Mutating a minibinder against a beta-lactamase hydrolase-like protein

The target was the phosphatase-like domain-containing beta-lactamase hydrolase-like protein from Alphaproteobacteria, possibly just one domain of it.

Target sequence: MEIRDVTPSFAVAPQIQPSDAAELAERGFVAVVCNRPDGEEAGQPGVAAMREAAETNGLAFHHIPVAGSQFPEGAVAAFRAIRRGTEGPLLAYCRTGTRSITLDTLANPDAIDPSERLMRAANAGYDLTNLSNKLI

Starting binder sequence: MRDLRLLLESTEPFPDGPYYTLRVYYDPEENRVYLRVIGPGVADMILEGDPGSGAARRLLARGRARLAEYLASR

Structure prediction before any mutation:
Amino acid sequence: MEIRDVTPSFAVAPQIQPSDAAELAERGFVAVVCNRPDGEEAGQPGVAAMREAAETNGLAFHHIPVAGSQFPEGAVAAFRAIRRGTEGPLLAYCRTGTRSITLDTLANPDAIDPSERLMRAANAGYDLTNLSNKLI
Amino acid sequence: MRDLRLLLESTEPFPDGPYYTLRVYYDPEENRVYLRVIGPGVADMILEGDPGSGAARRLLARGRARLAEYLASR
């Protein structure tokens, strides 16, 4: 499990496994967001299995699927609301973590300047400079 | 109900639109757990159950099934 910290309360990761849920809970995470549609890859854990594992370990589980480079306003708003409404560390994942950190950068739940958001993404290992002209 | 304790929550996508949030609360005054569904067209979708180990997960599972039936019938 490869966790990329973005802030003290938010991290992203590539695809995780149902068996990772116990470790996430032990690390103090309180919520998980899956940003992958089911069926993207052969052998991809289904959301039902991921949700069951998360909830068995006391983690909230949120499914906000986004595909490709599409970030509908509804997904951005839902992600923002989840981030703002979660008290404690939250992990968001997709295939590589890129969609998850892009959603957070667009949603801006922490109300921080675009350049700082891009810097935090870069420090977590994601180059989002292609978003510069879309960020406010 | 003012002192409800949130035990667990879940967000479900809707195929062509908004998301549904399911929340399970514990009411210490009534010693009951409640599930509420938040989202378009689900006013008054509330389930309840007995508290205890695993109660929140079981109530979430019931809520998902109920929500799926409701959305399929629309």

Every structure, and every gain, loss or tie reported here, was a computational estimate rather than a measurement.

The first mutant was R64->G, and its predicted engagement with the target faded sharply. R64, on the binder's helix, had formed a salt bridge with target E55 and packed against target R51 despite their shared positive charge. With glycine, the binder could not be placed reliably. Losing the salt bridge and packing probably hurt, and glycine also tends to loosen helices. The starting sequence remained the working design.

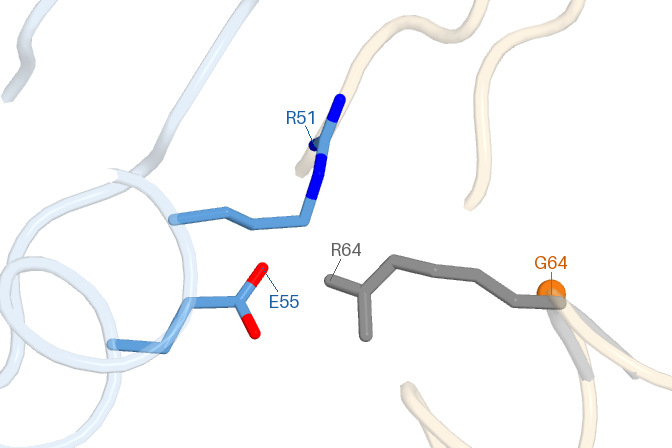
R64->G laid onto the earlier pose near target R51 and E55, with the old side chain gray, the new one orange and target residues blue. Throughout, dashed lines are the polar contacts of just the one model drawn; the description keeps to bonds found in a majority of the models.

From what the model said, S10->A likely had no effect on binding. S10, in the binder's first strand, had hydrogen bonded to target R51 and the backbone of target F61. Alanine only grazed target E55, F61 and H62, so the serine's hydrogen bonds appeared dispensable. With no gain, the mutation was not kept.

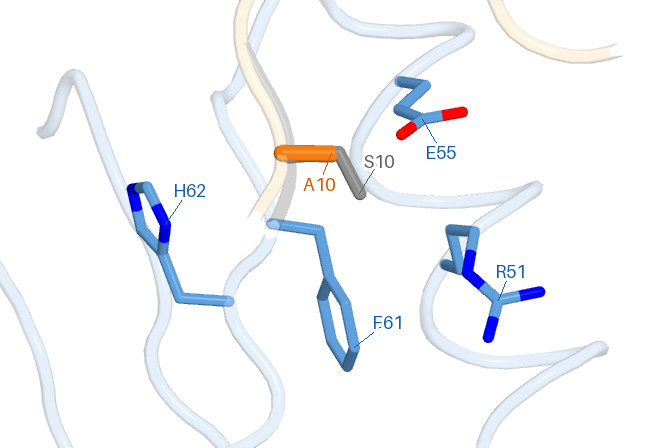
S10->A beside target R51, E55, F61 and H62.

Against the target, E12->V/R64->Y was predicted to perform far worse than the working design. Two salt bridges went at once, from binder E12 in the first strand to target R51 and from binder R64 to target E55, and no dependable complex emerged. Neither new residue could supply the missing charge, but the blame could not be divided between them.

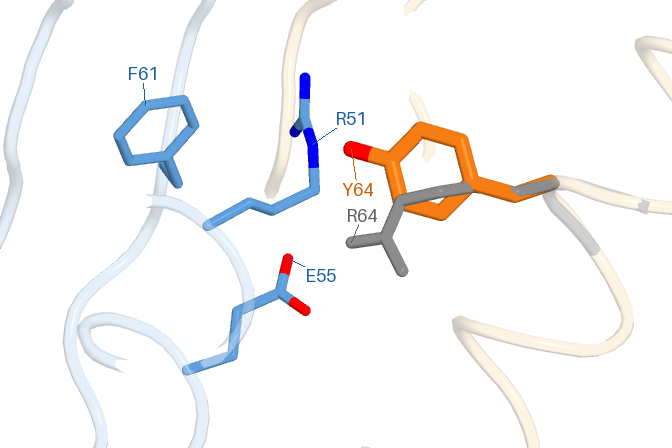
The R64->Y mutation laid onto the earlier pose, with target R51, E55 and F61.

The R57->L mutant's engagement with the target likely stayed steady. R57, on the binder's helix, had rested against target E55 and T56, and leucine retained the E55 contact, perhaps by standing in for arginine's hydrocarbon stem. The salt bridge from binder E12 to target R51 also disappeared, suggesting that this pair was not essential by itself. The working design stayed the same.

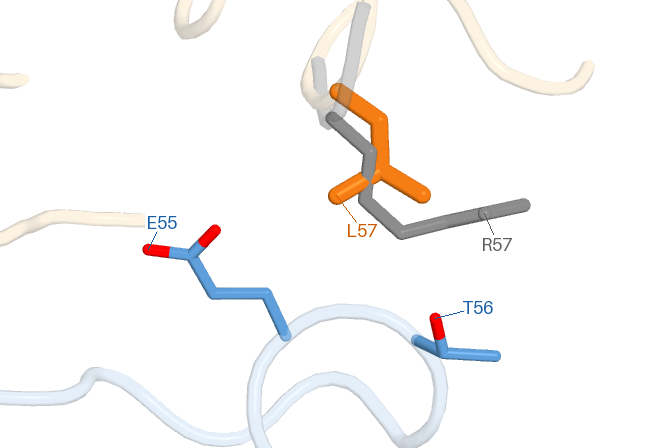
R57->L next to target E55 and T56.

According to the model, T11->I greatly diminished binding. Binder T11 had sat in the middle of a strand pairing, its backbone hydrogen bonded to the backbones of target F61 and H63. It had also hydrogen bonded to target H62 and packed against H62 and I82. The isoleucine mutant had no trustworthy pose. Isoleucine suits strands well, so its extra bulk or missing hydroxyl was the likelier problem.

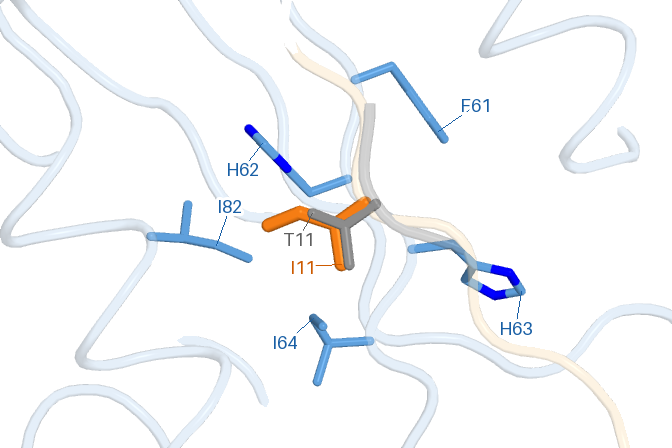
T11->I laid onto the earlier pose, among target F61, H62, H63, I64 and I82.

S10->Y was expected to do worse against the target than the working design. The serine's hydrogen bonds to target R51 and F61 gave way to an uncertain placement of the binder. Since alanine had been tolerated without those bonds, the aromatic ring was probably too large for the space beside the paired strands.

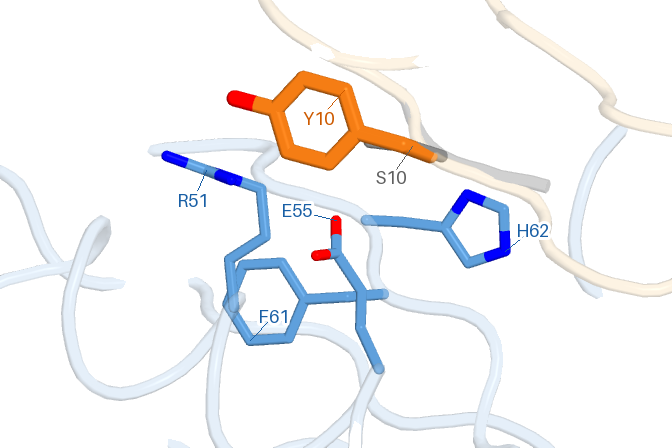
S10->Y with target R51, E55, F61 and H62.

With Y19->S, engagement with the target likely fell steeply. Y19, in the binder's second strand, had covered a hydrophobic patch made of target I64, A75 and A78. The model found no convincing arrangement for the mutant. A small polar serine would presumably leave that patch uncovered.

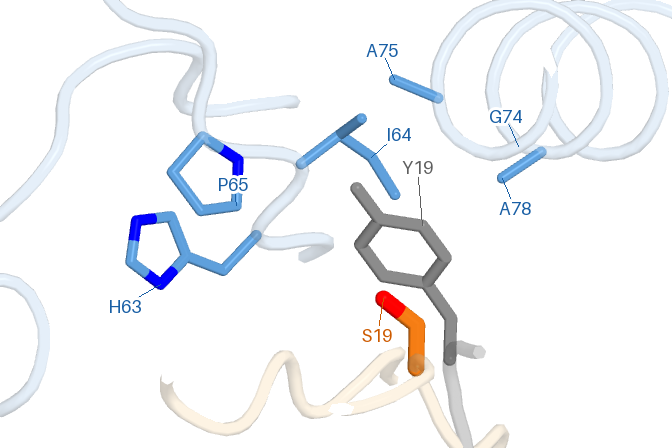
Y19->S laid onto the earlier pose, facing target I64, A75, A78 and their neighbors.

The model indicated that E9->N strongly weakened binding. E9, in the binder's first strand, had made a backbone hydrogen bond with target F61 and leaned on target H62. With asparagine, the pose became unreliable. The backbone bond could in principle have survived, so the cause may have been the shorter reach, the lost charge or asparagine's poorer fit to strands.

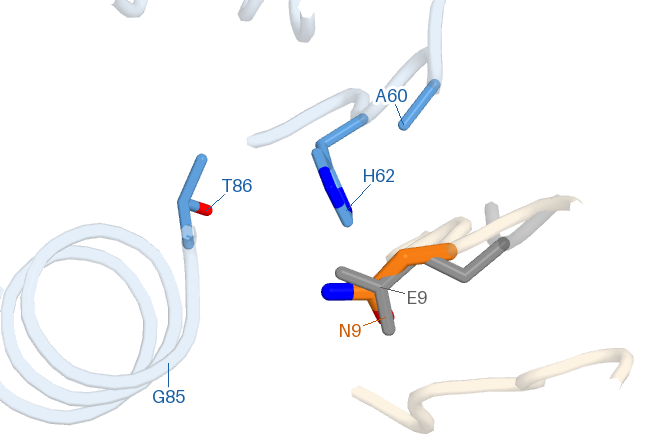
E9->N near target A60, H62, G85 and T86.

The S10->E mutant was predicted to fall far short of the working design. Where serine had bonded to target R51 and F61, glutamate yielded no credible complex. It might have paired with R51, but it also brought a longer, negative side chain near target E55. As with tyrosine, crowding was a plausible explanation.

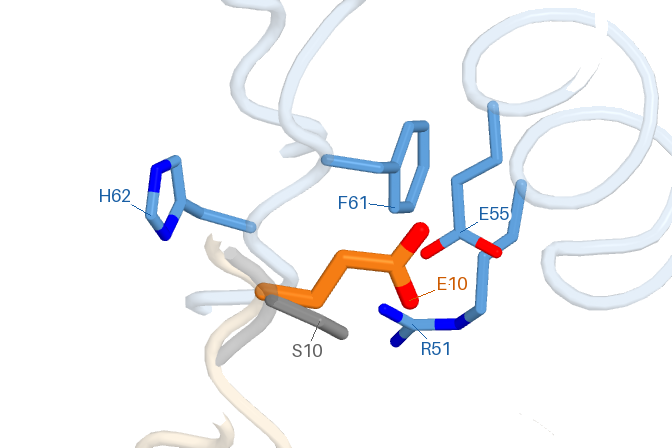
S10->E laid onto the earlier pose, with target R51, E55, F61 and H62.

For E9->Q/R64->E, computed engagement dropped heavily, and the binding geometry was left unresolved. Glutamine kept the length of the binder side chain that had packed on target H62 but removed its charge. Glutamate at binder position 64 replaced the salt bridge to target E55 with a potential repulsion. Either mutation could have been responsible.

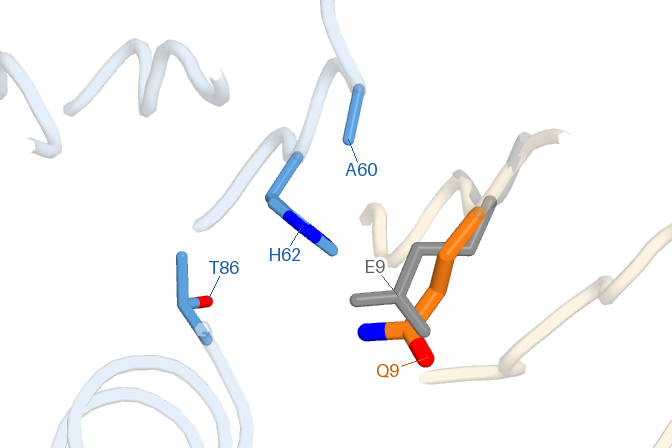
The E9->Q mutation laid onto the earlier pose, near target A60, H62 and T86.

By the model's estimate, P13->H/Y19->L reduced binding severely. P13, in the binder's first strand, had packed on target H63 and P65, next to the patch covered by binder Y19. The mutant could not be docked with any certainty. Histidine lacks proline's backbone constraint and leucine lacks tyrosine's broad face, but their separate effects were unknown.

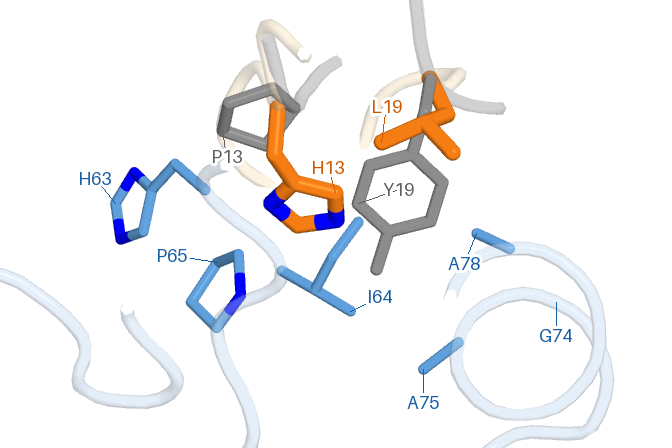
P13->H/Y19->L laid onto the earlier pose, with target H63, I64, P65, A75 and A78.

Against the target, P15->M was predicted to outperform the working design. Position 15 lay in a binder loop, and neither proline nor methionine touched the target consistently, so the contacts did not explain the gain. Removing proline may have let the loop settle differently. This mutant became the working design.

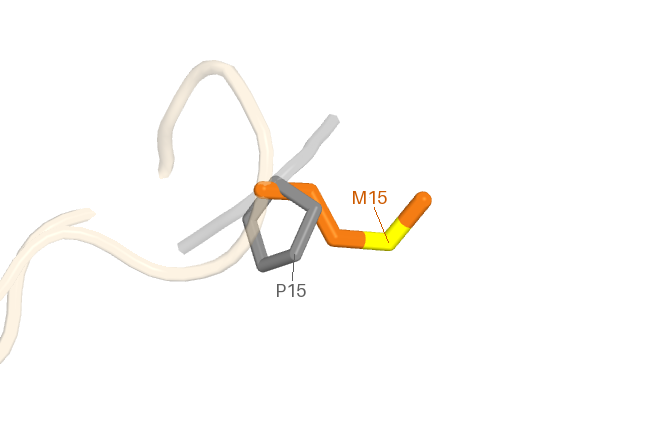
P15->M, with no target residue close enough to be drawn.

The E9->Q/L60->V mutant's engagement likely declined drastically. Binder E9 had been paired with target F61 and packed on H62, while L60 on the binder's helix had touched target E55. No reliable pose remained. Valine is shorter than leucine and less comfortable in a helix, so it may have contributed. Every mutant lacking E9 had fared badly, although glutamine was never tested alone.

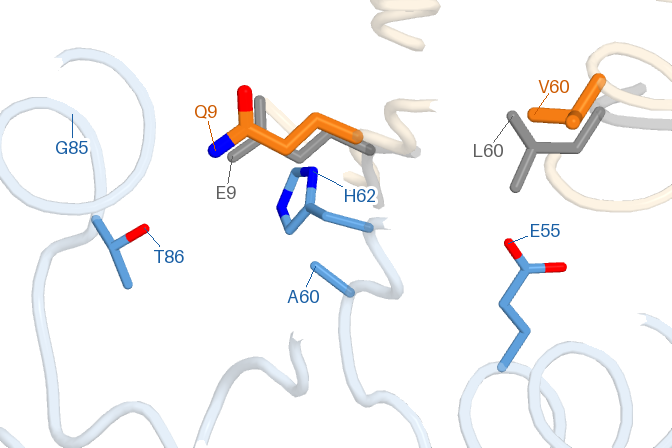
E9->Q/L60->V with target E55, A60, H62, G85 and T86.

From what the model said, P18->A greatly enhanced binding. Neither residue at this position in the binder's second strand made lasting contact with the target, but the neighboring Y19 added packing on target G74. Meanwhile binder L8 lost its contact with target G58, and binder T11 lost its backbone bond to target F61 and one hydrogen bond to H62. Replacing proline may have relaxed the strand and seated Y19 better, though the contacts alone did not account for so large a gain. P18->A joined P15->M in the working design.

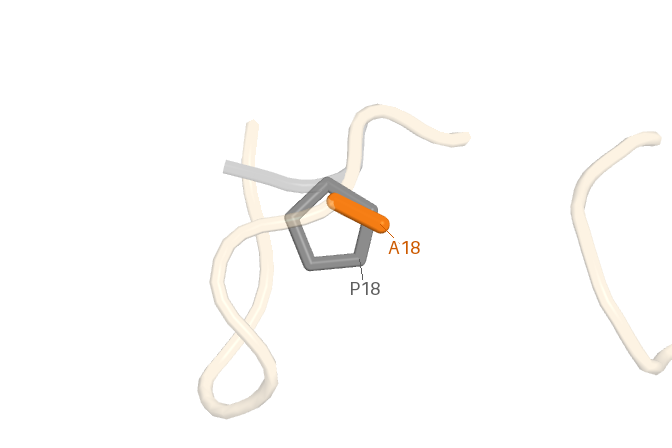
P18->A, with no target residue near enough to be shown.

E12->K/R57->I was expected to perform much worse than the working design. Binder E12 had been paired with target R51, and binder R57 by now formed a salt bridge with target E52 while packing on E55. The mutant adopted a different pose, with K12 against target A60 and I57 against target A78 and A81. Losing both charge pairs may have released the binder from its earlier position.

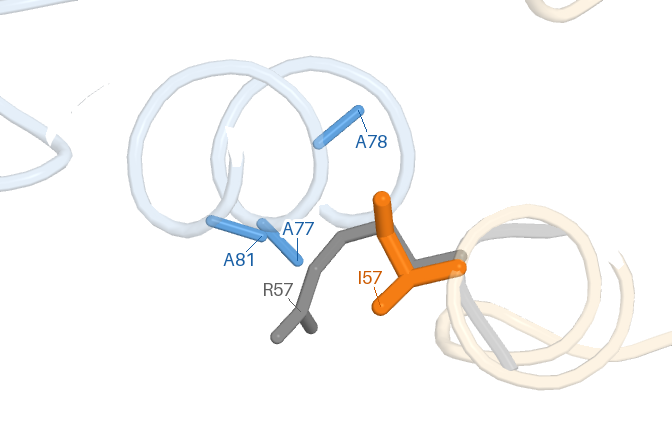
The R57->I mutation, with the old binder laid onto the new pose, near target A77, A78 and A81.

With E12->K alone, predicted engagement faded markedly, and the model could not settle on a complex. The charge reversal was therefore damaging even without R57->I. The salt bridge to target R51 had vanished harmlessly in the R57->L mutant, so placing a positive lysine near that arginine was probably worse than merely losing the pair.

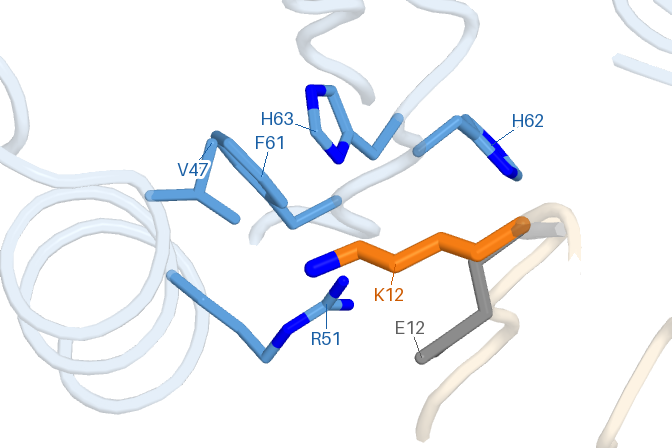
E12->K laid onto the earlier pose, with target V47, R51, F61, H62 and H63.

The model suggested that S10->V diminished binding substantially. Valine packed on target R51 in place of serine's two hydrogen bonds. Binder E9 gained contact with target A60, and binder T11 regained its bonds to target F61 and H62. However, T11 lost its backbone bond to H62, and binder R64 no longer packed on R51. Even this modest branched side chain seemed to disturb its surroundings, consistent with a site that had room only for serine or alanine.

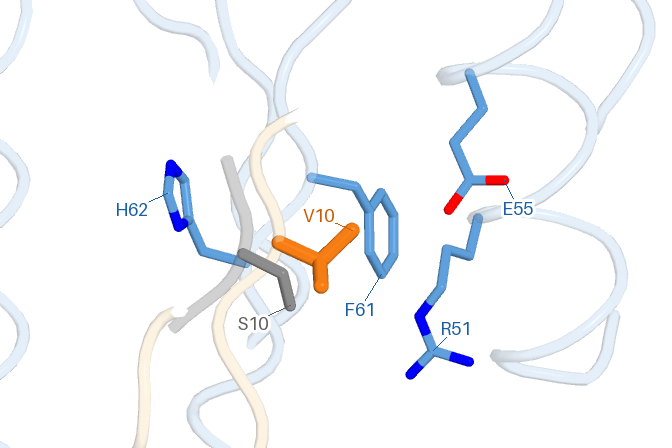
S10->V beside target R51, E55, F61 and H62.

Against the target, R58->E/L60->M was predicted to do better than the working design. Both positions lay on the binder's helix. Position 58 had no persistent target contact before or after, and methionine gave up leucine's faint contact with target E55. Binder R64, however, recovered its salt bridge with E55. The helix may have shifted a little, but neither mutation could be credited separately. Both were kept.

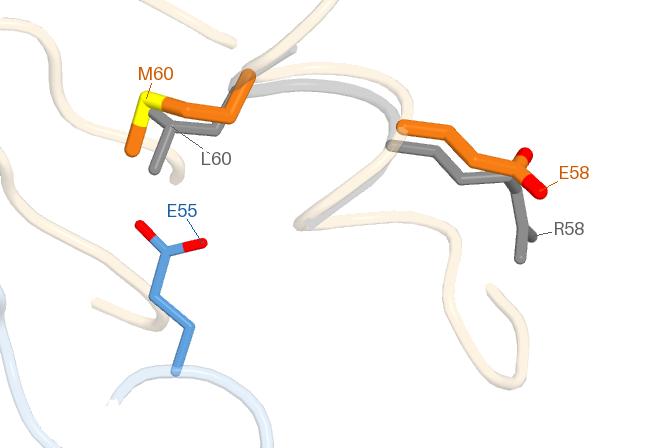
R58->E/L60->M with target E55.

This last mutant was the best design overall, carrying P15->M/P18->A/R58->E/L60->M. It had a confidently modelled interface and was predicted to bind far better than the starting design.

Final binder sequence: MRDLRLLLESTEPFMDGAYYTLRVYYDPEENRVYLRVIGPGVADMILEGDPGSGAARELMARGRARLAEYLASR

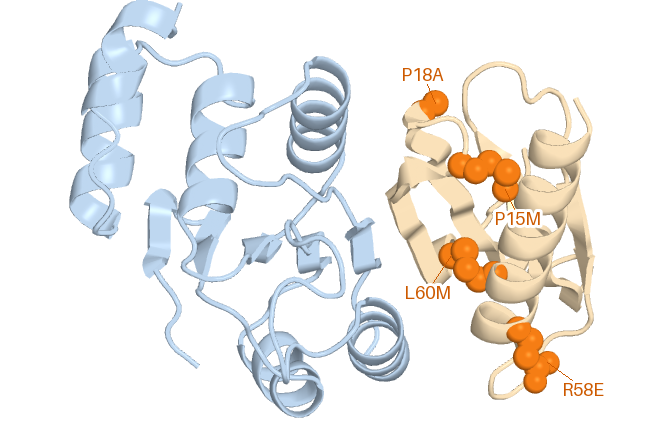
The final complex, with the target pale blue, the binder pale orange and the side chains that differ from the start as orange spheres.

Overall, the predictions favored a binder strand paired with target F61 to H63. Along it they preferred glutamate at binder position 9, a small serine or alanine at 10, and threonine at 11 against target H62 and I82. Binder P13 rested on target P65, and a broad tyrosine at 19 covered target I64, G74, A75 and A78. Around target R51 and E55, the favored charges were negative at binder position 12 and positive at 64, while position 57 accepted arginine or leucine.

The changes to avoid were asparagine at binder position 9, anything larger than serine at 10, isoleucine at 11, lysine at 12, a small polar residue at 19 and loss of the arginine at 64. The computed gains came from leaving those interface residues intact and changing positions with little or no target contact: replacing the prolines at 15 and 18, and placing glutamate at 58 together with methionine at 60.